Antibody substitutions against a Devosia plasmid stabilization protein

The target is a plasmid stabilization protein from Devosia: MPLKIKRLPLARADRLDIWLHIAADNISAADRLTDRLDEIVHRLSEFPEAGPSRPELGAGIRLYPVDNFLIFYRVAGDAIEIVRILHAARDITPDLLSD

The starting Fv, numbered sequentially along each chain: VH: EVKLVESEGGLVQPGSSMKFSCTASGFNFELFMMAWVRQVPGKGLEWVANIFVKGDPKDYLDSLKSRFIISRDNAKNILYLQMSSLKSEDTATYYCARQDLSRGMEYWGQGTTLTVSS VL: DIVMTQSQKFMSTSVGDRVSVTCKASQNIDYFVAWYQQKPGQSPKALIYSASYRLSGVPDRFTGSGSGTDFTLTINNVQSEDLAYFCQQYYSLRSTFGGGTKLEIK

All structures and binding outcomes here are predictions, with no experimental measurement behind them.

Here's what VH L101F+S102N does in the first trial: it sharply lowers predicted affinity. In the starting template, VH Leu101 in CDR-H3 nestles among target Arg43, Leu44, Phe47, Ala50 and Tyr64, with its backbone hydrogen-bonded to Arg43 and Tyr64. VH Ser102 hydrogen-bonds to target Arg36 and touches Glu39 and Ile40. The variant cannot be placed reliably. Larger side chains may crowd this site, though neither substitution can be blamed alone.

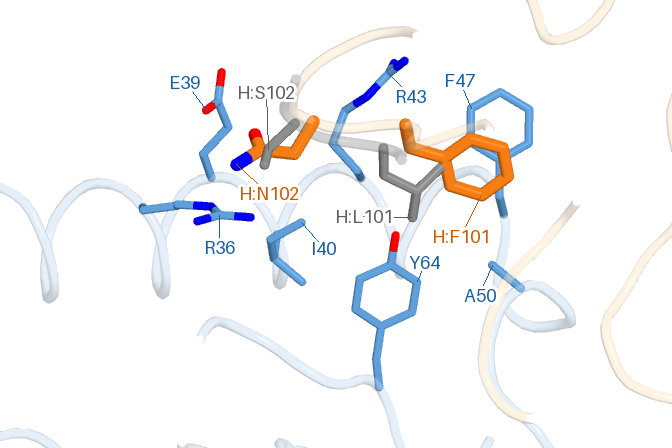
VH L101F+S102N overlaid on the template's pose near target Arg36, Arg43, Phe47 and Tyr64, with old side chains gray, new ones orange and target residues blue. Here and below, any dashes link polar atoms that lie close in one sampled model; the text goes by what most predictions agree on, which may be fewer bonds.

The VL F32Y+Y90N variant is thought to leave this binder better able to bind the target. VL residue 32, in CDR-L1, still lies against target Glu39 and Arg43, and residue 90, in CDR-L3, keeps its backbone hydrogen bond to Arg43. The gains appear elsewhere: VH Val53 reaches target Ala50, and VH Arg103 forms a salt bridge with Asp67. The effect may be indirect, and both substitutions enter the template together.

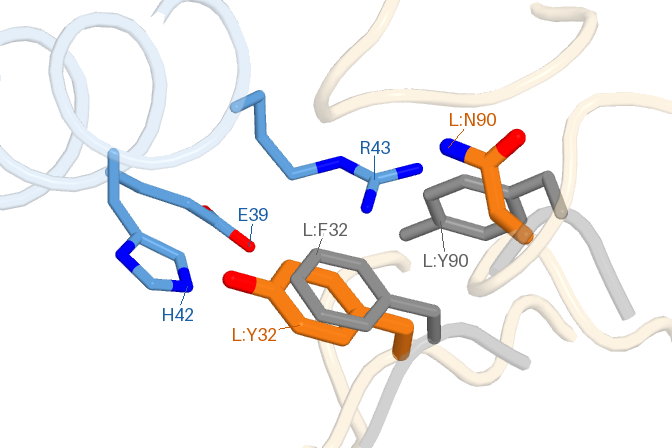
VL F32Y+Y90N with target Glu39, His42 and Arg43.

Assessed for binding, the VL L93P variant is predicted to hold the target less strongly than the template. Proline keeps this CDR-L3 position's contact with target Phe47, and VH Pro57 picks up Glu49. However, VH Leu101 loses target Leu44 and VH Ser102 loses its packing with Glu39. Proline's constrained backbone may disturb how the neighboring CDR-H3 sits.

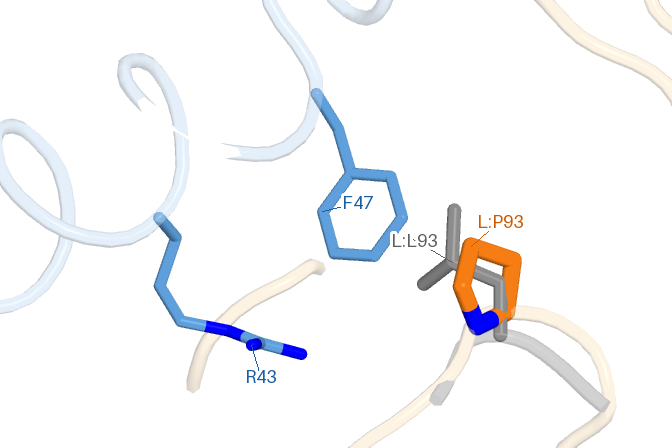
VL L93P with target Arg43 and Phe47.

Now, when it comes to VH F52A+D100W, predicted binding gets much worse. VH Phe52 in CDR-H2 normally covers target Glu49 and Ala50, while VH Asp100 in CDR-H3 makes a salt bridge to Arg36 and a hydrogen bond to Tyr64. No dependable binding arrangement emerges for the variant. Replacing a paired charge with a bulky indole is a plausible cause, but this trial cannot separate the substitutions.

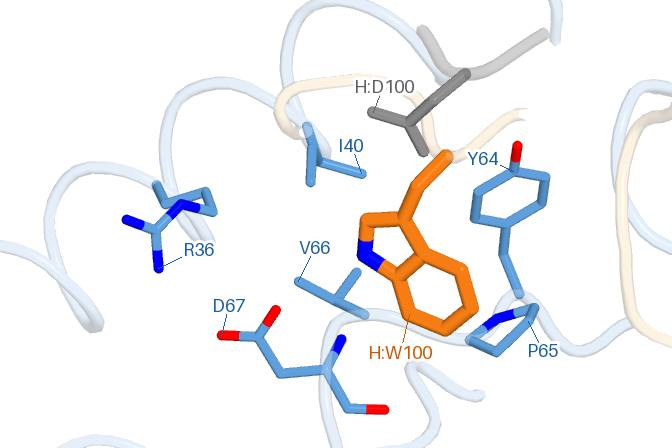
VH D100W with target Arg36, Ile40, Tyr64 and Asp67.

Here's what VH V53F does: it cuts predicted affinity steeply. Valine in CDR-H2 rests against target Ala50 and Pro52, and phenylalanine keeps both while adding Gly51. Meanwhile, VH Met33 loses target Ala50 and VH Phe52 loses Glu49. The ring may be propping its neighbors away from this target loop.

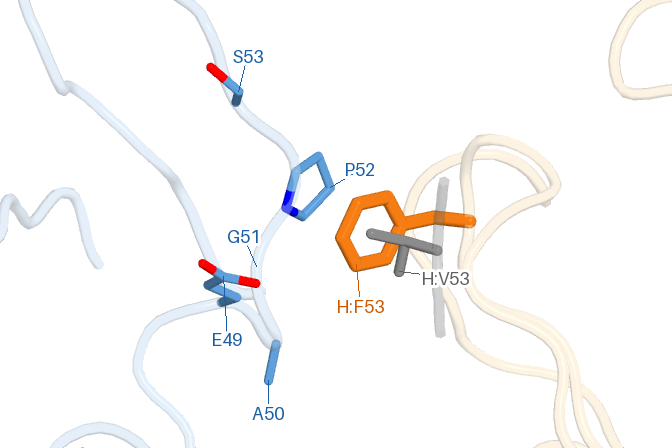
VH V53F with target Ala50, Gly51 and Pro52.

The VH F52G variant is expected to be about as able to bind as the template, which stays unchanged. Glycine gives up the contacts with target Glu49 and Ala50, and VH Val53 also slips off Ala50. The ring therefore seems dispensable, which points toward D100W as the likelier problem in the earlier pair.

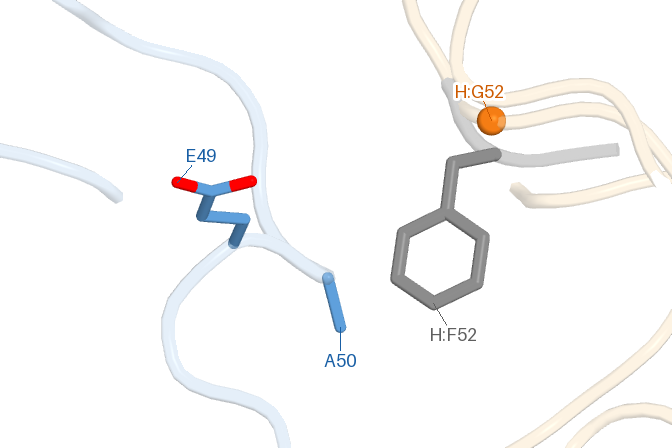
VH F52G with target Glu49 and Ala50.

The VH F32S variant binds far less strongly than the template in the prediction. VH Phe32 in CDR-H1 lies against target Pro65, whereas serine makes no lasting contact. VH Val53 also loses target Ala50, and VH Ser102 loses Ile40. Aromatic rings pair well with proline, and this one may help steady the adjacent loops too.

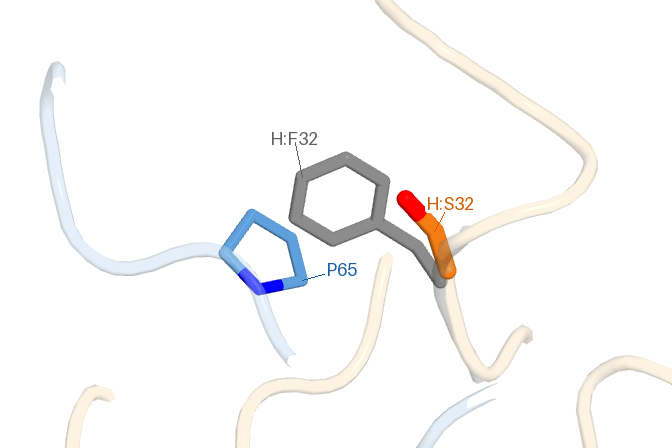
VH F32S with target Pro65.

When it comes to VL S50A, computed binding gets worse. The serine hydroxyl in CDR-L2 hydrogen-bonds to target Glu39. Alanine only grazes that residue, and VL Tyr32 loses its contact with it as well. The target's carboxylate apparently benefits from a small donor here.

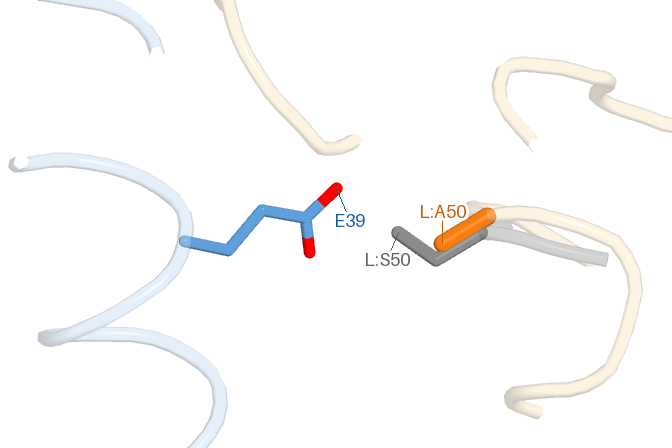
VL S50A with target Glu39.

Here's what VH R103L does to this binder: it raises predicted affinity. The CDR-H3 arginine bridges to target Asp67 but also presses against Arg36, putting positive charges side by side. Leucine keeps the Arg36 contact without the charge. Relief from repulsion seems to outweigh losing both the salt bridge and the contact between VH Val53 and target Ala50. R103L joins the template.

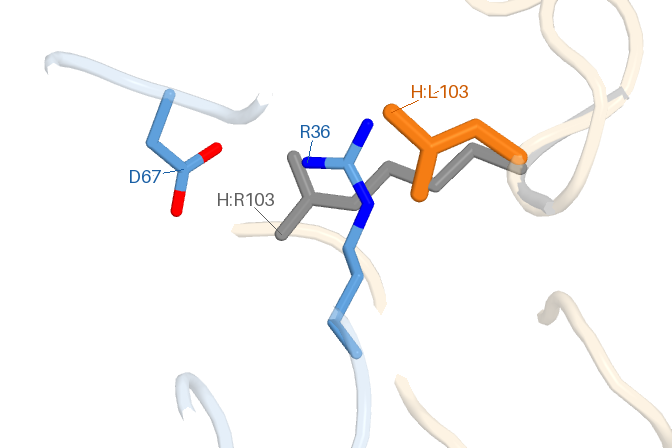
VH R103L with target Arg36 and Asp67.

The VH D100Q variant is thought to leave the binder much less able to bind. Glutamine can still form hydrogen bonds, but it is longer than aspartate and lacks the charge for a salt bridge with target Arg36. The modelled complex is too uncertain for new contacts to be read, so charge, length or both could matter.

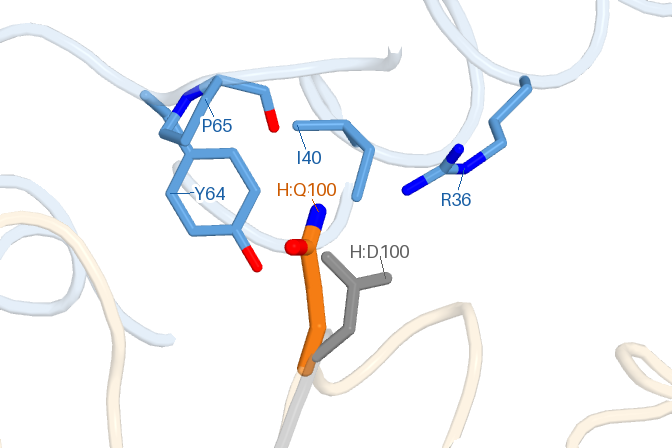
VH D100Q overlaid on the template's pose near target Arg36, Ile40 and Tyr64.

Assessed for binding, VH V53Y is predicted to be weaker than the template. Tyrosine keeps valine's contact with target Pro52, adds Gly51, and hydrogen-bonds to Arg62 and the backbone of Gly51 and Ser53. VH Leu31 gains target Pro52 too. Yet VH Met33 loses Ala50, just as with phenylalanine. The new hydrogen bonds may only partly repay the cost of fitting a ring here.

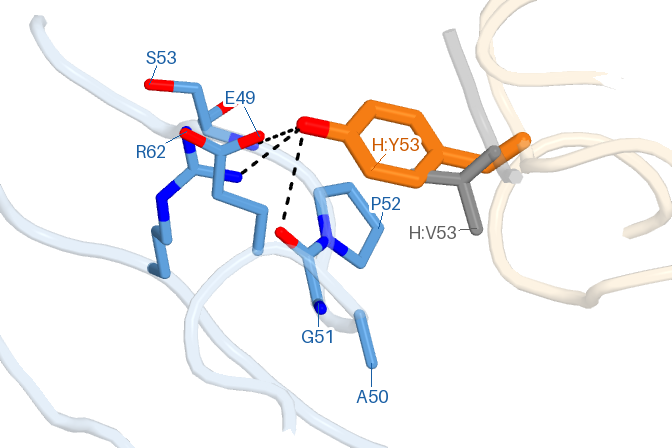
VH V53Y with target Gly51, Pro52, Ser53 and Arg62.

As for VH D100E, predicted binding gets far worse. Glutamate retains the negative charge, yet it loses the salt bridge to target Arg36 and merely brushes Tyr64. Further away, VH Glu30 loses its salt bridge to target Arg54, and VH Met33 loses Ala50. Together with the glutamine result, this suggests that the site needs aspartate's short reach and that charge alone is insufficient.

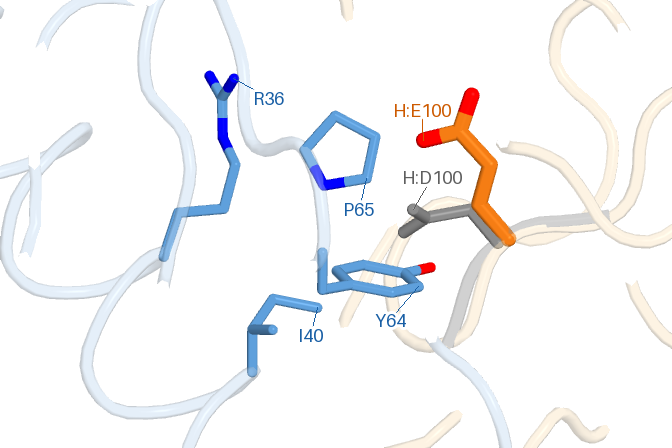
VH D100E with target Arg36, Ile40 and Tyr64.

Here's what VH L101E+VL Y91E does: it greatly lowers predicted affinity. In the template, both residues hydrogen-bond to target Arg43 through their backbones, and the leucine fills a largely hydrophobic pocket. The variant's position on the target is unresolved. Burying a carboxylate beside target Leu44 and Phe47 is probably costly even with an arginine nearby, although the CDR-L3 substitution may contribute.

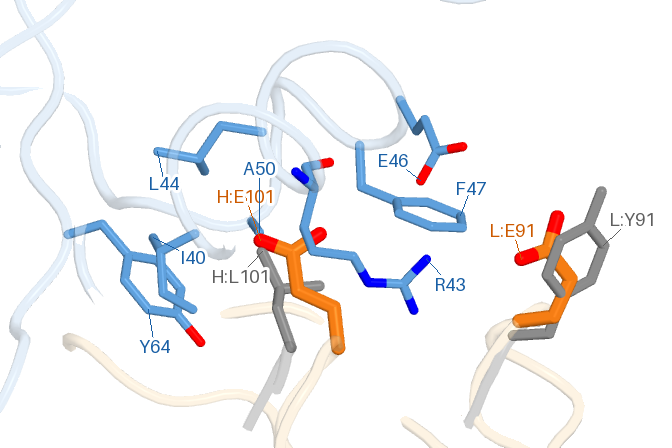
VH L101E+VL Y91E overlaid on the template's pose near target Arg43, Leu44, Phe47 and Tyr64.

The VH F32I+V53N variant is expected to be less able to bind the target. Isoleucine only skims target Pro65, where phenylalanine sat firmly. Asparagine keeps the Pro52 contact and adds a hydrogen bond to the backbone of target Ala50, while VH Lys54 gains Pro52. The thinner contact with Pro65 echoes F32S, but either substitution could be responsible.

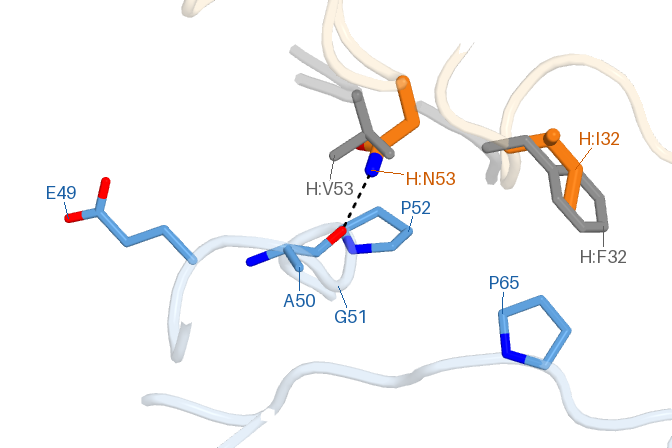
VH F32I+V53N with target Ala50, Pro52 and Pro65.

The VH L31I variant is computed to bind about as strongly as the template. Both isomers in CDR-H1 contact target Leu63 and Pro65 on a strand, and isoleucine also reaches Pro52. This patch seems to accept either hydrophobic shape, and the template keeps leucine.

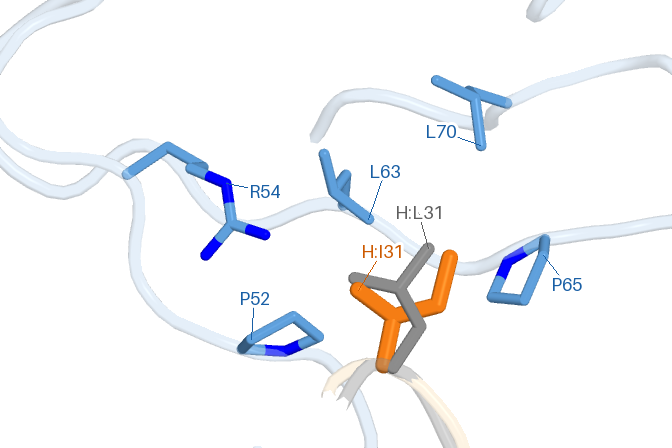
VH L31I with target Pro52, Leu63 and Pro65.

Now, when it comes to VH K54D, predicted binding gets better. The CDR-H2 lysine sits near target Arg54 in the template, and was near Arg62 in the starting design. Aspartate instead forms a salt bridge with Arg62, and VH Val53 gains target Ala50 and Gly51. Turning repulsion into attraction likely lets the loop settle closer. K54D is carried forward.

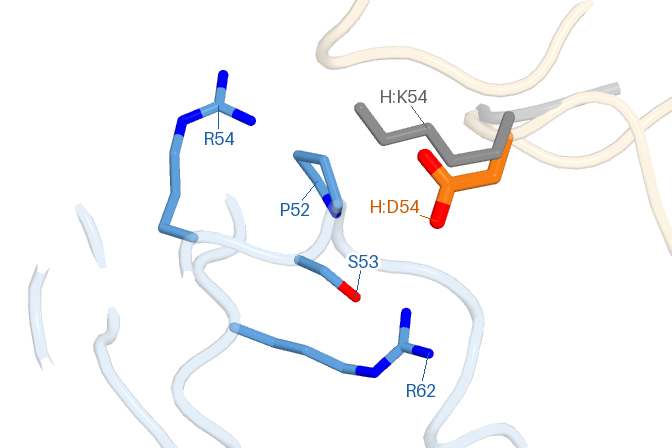
VH K54D with target Pro52, Arg54 and Arg62.

Here's what VL S92T does: it keeps predicted affinity essentially unchanged. Serine in CDR-L3 has only a glancing contact with target Phe47, and threonine has no persistent one. The position seems peripheral, and serine stays.

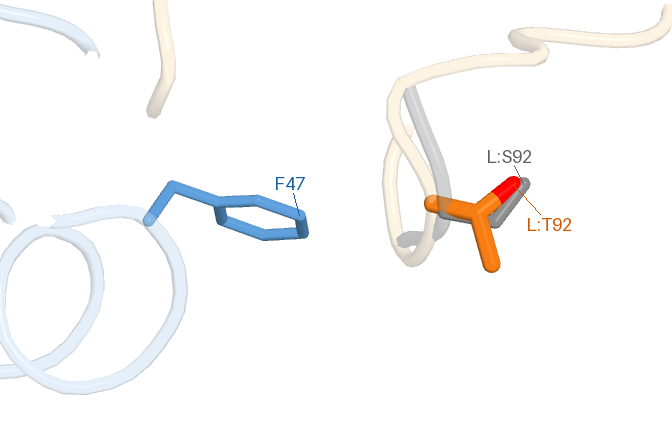
VL S92T with target Phe47.

The best design overall combines VH K54D+R103L with VL F32Y+Y90N. It is predicted to bind far better than the starting Fv, with a confidently modelled interface.

Its sequence: VH: EVKLVESEGGLVQPGSSMKFSCTASGFNFELFMMAWVRQVPGKGLEWVANIFVDGDPKDYLDSLKSRFIISRDNAKNILYLQMSSLKSEDTATYYCARQDLSLGMEYWGQGTTLTVSS VL: DIVMTQSQKFMSTSVGDRVSVTCKASQNIDYYVAWYQQKPGQSPKALIYSASYRLSGVPDRFTGSGSGTDFTLTINNVQSEDLAYFCQQNYSLRSTFGGGTKLEIK

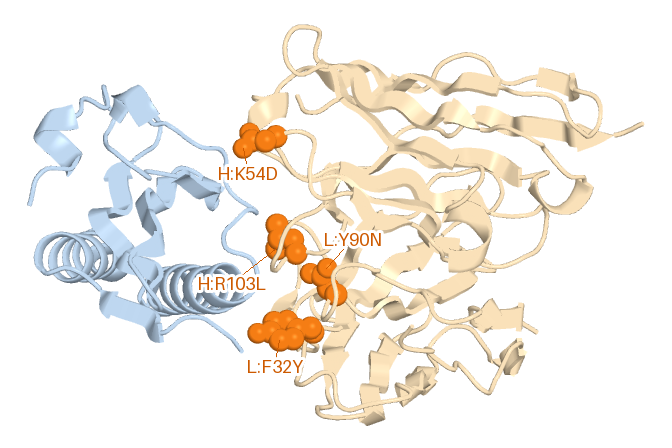
The final complex, with the target pale blue, the binder pale orange and side chains that differ from the start as orange spheres.

The predictions favor a binder anchored by CDR-H3, with aspartate at VH 100 meeting target Arg36 and Tyr64, and leucine at VH 101 in the pocket by Leu44 and Phe47. Leucine's role rests on its contacts and on paired substitutions only. Around this core, they favor an aromatic ring at VH 32 against target Pro65, compact valine at VH 53 against Pro52, and a hydroxyl at VL 50 for Glu39. The backbones of VL 90 and 91 hold target Arg43, while VH 31, VH 52 and VL 92 tolerate the single substitutions tried.

Both adopted VH substitutions remove positive charge near target arginines: the predictions prefer leucine at VH 103 beside Arg36 and aspartate at VH 54 facing Arg62. They argue against cations at those positions, longer side chains at VH 100, aromatic rings at VH 53 and proline at VL 93.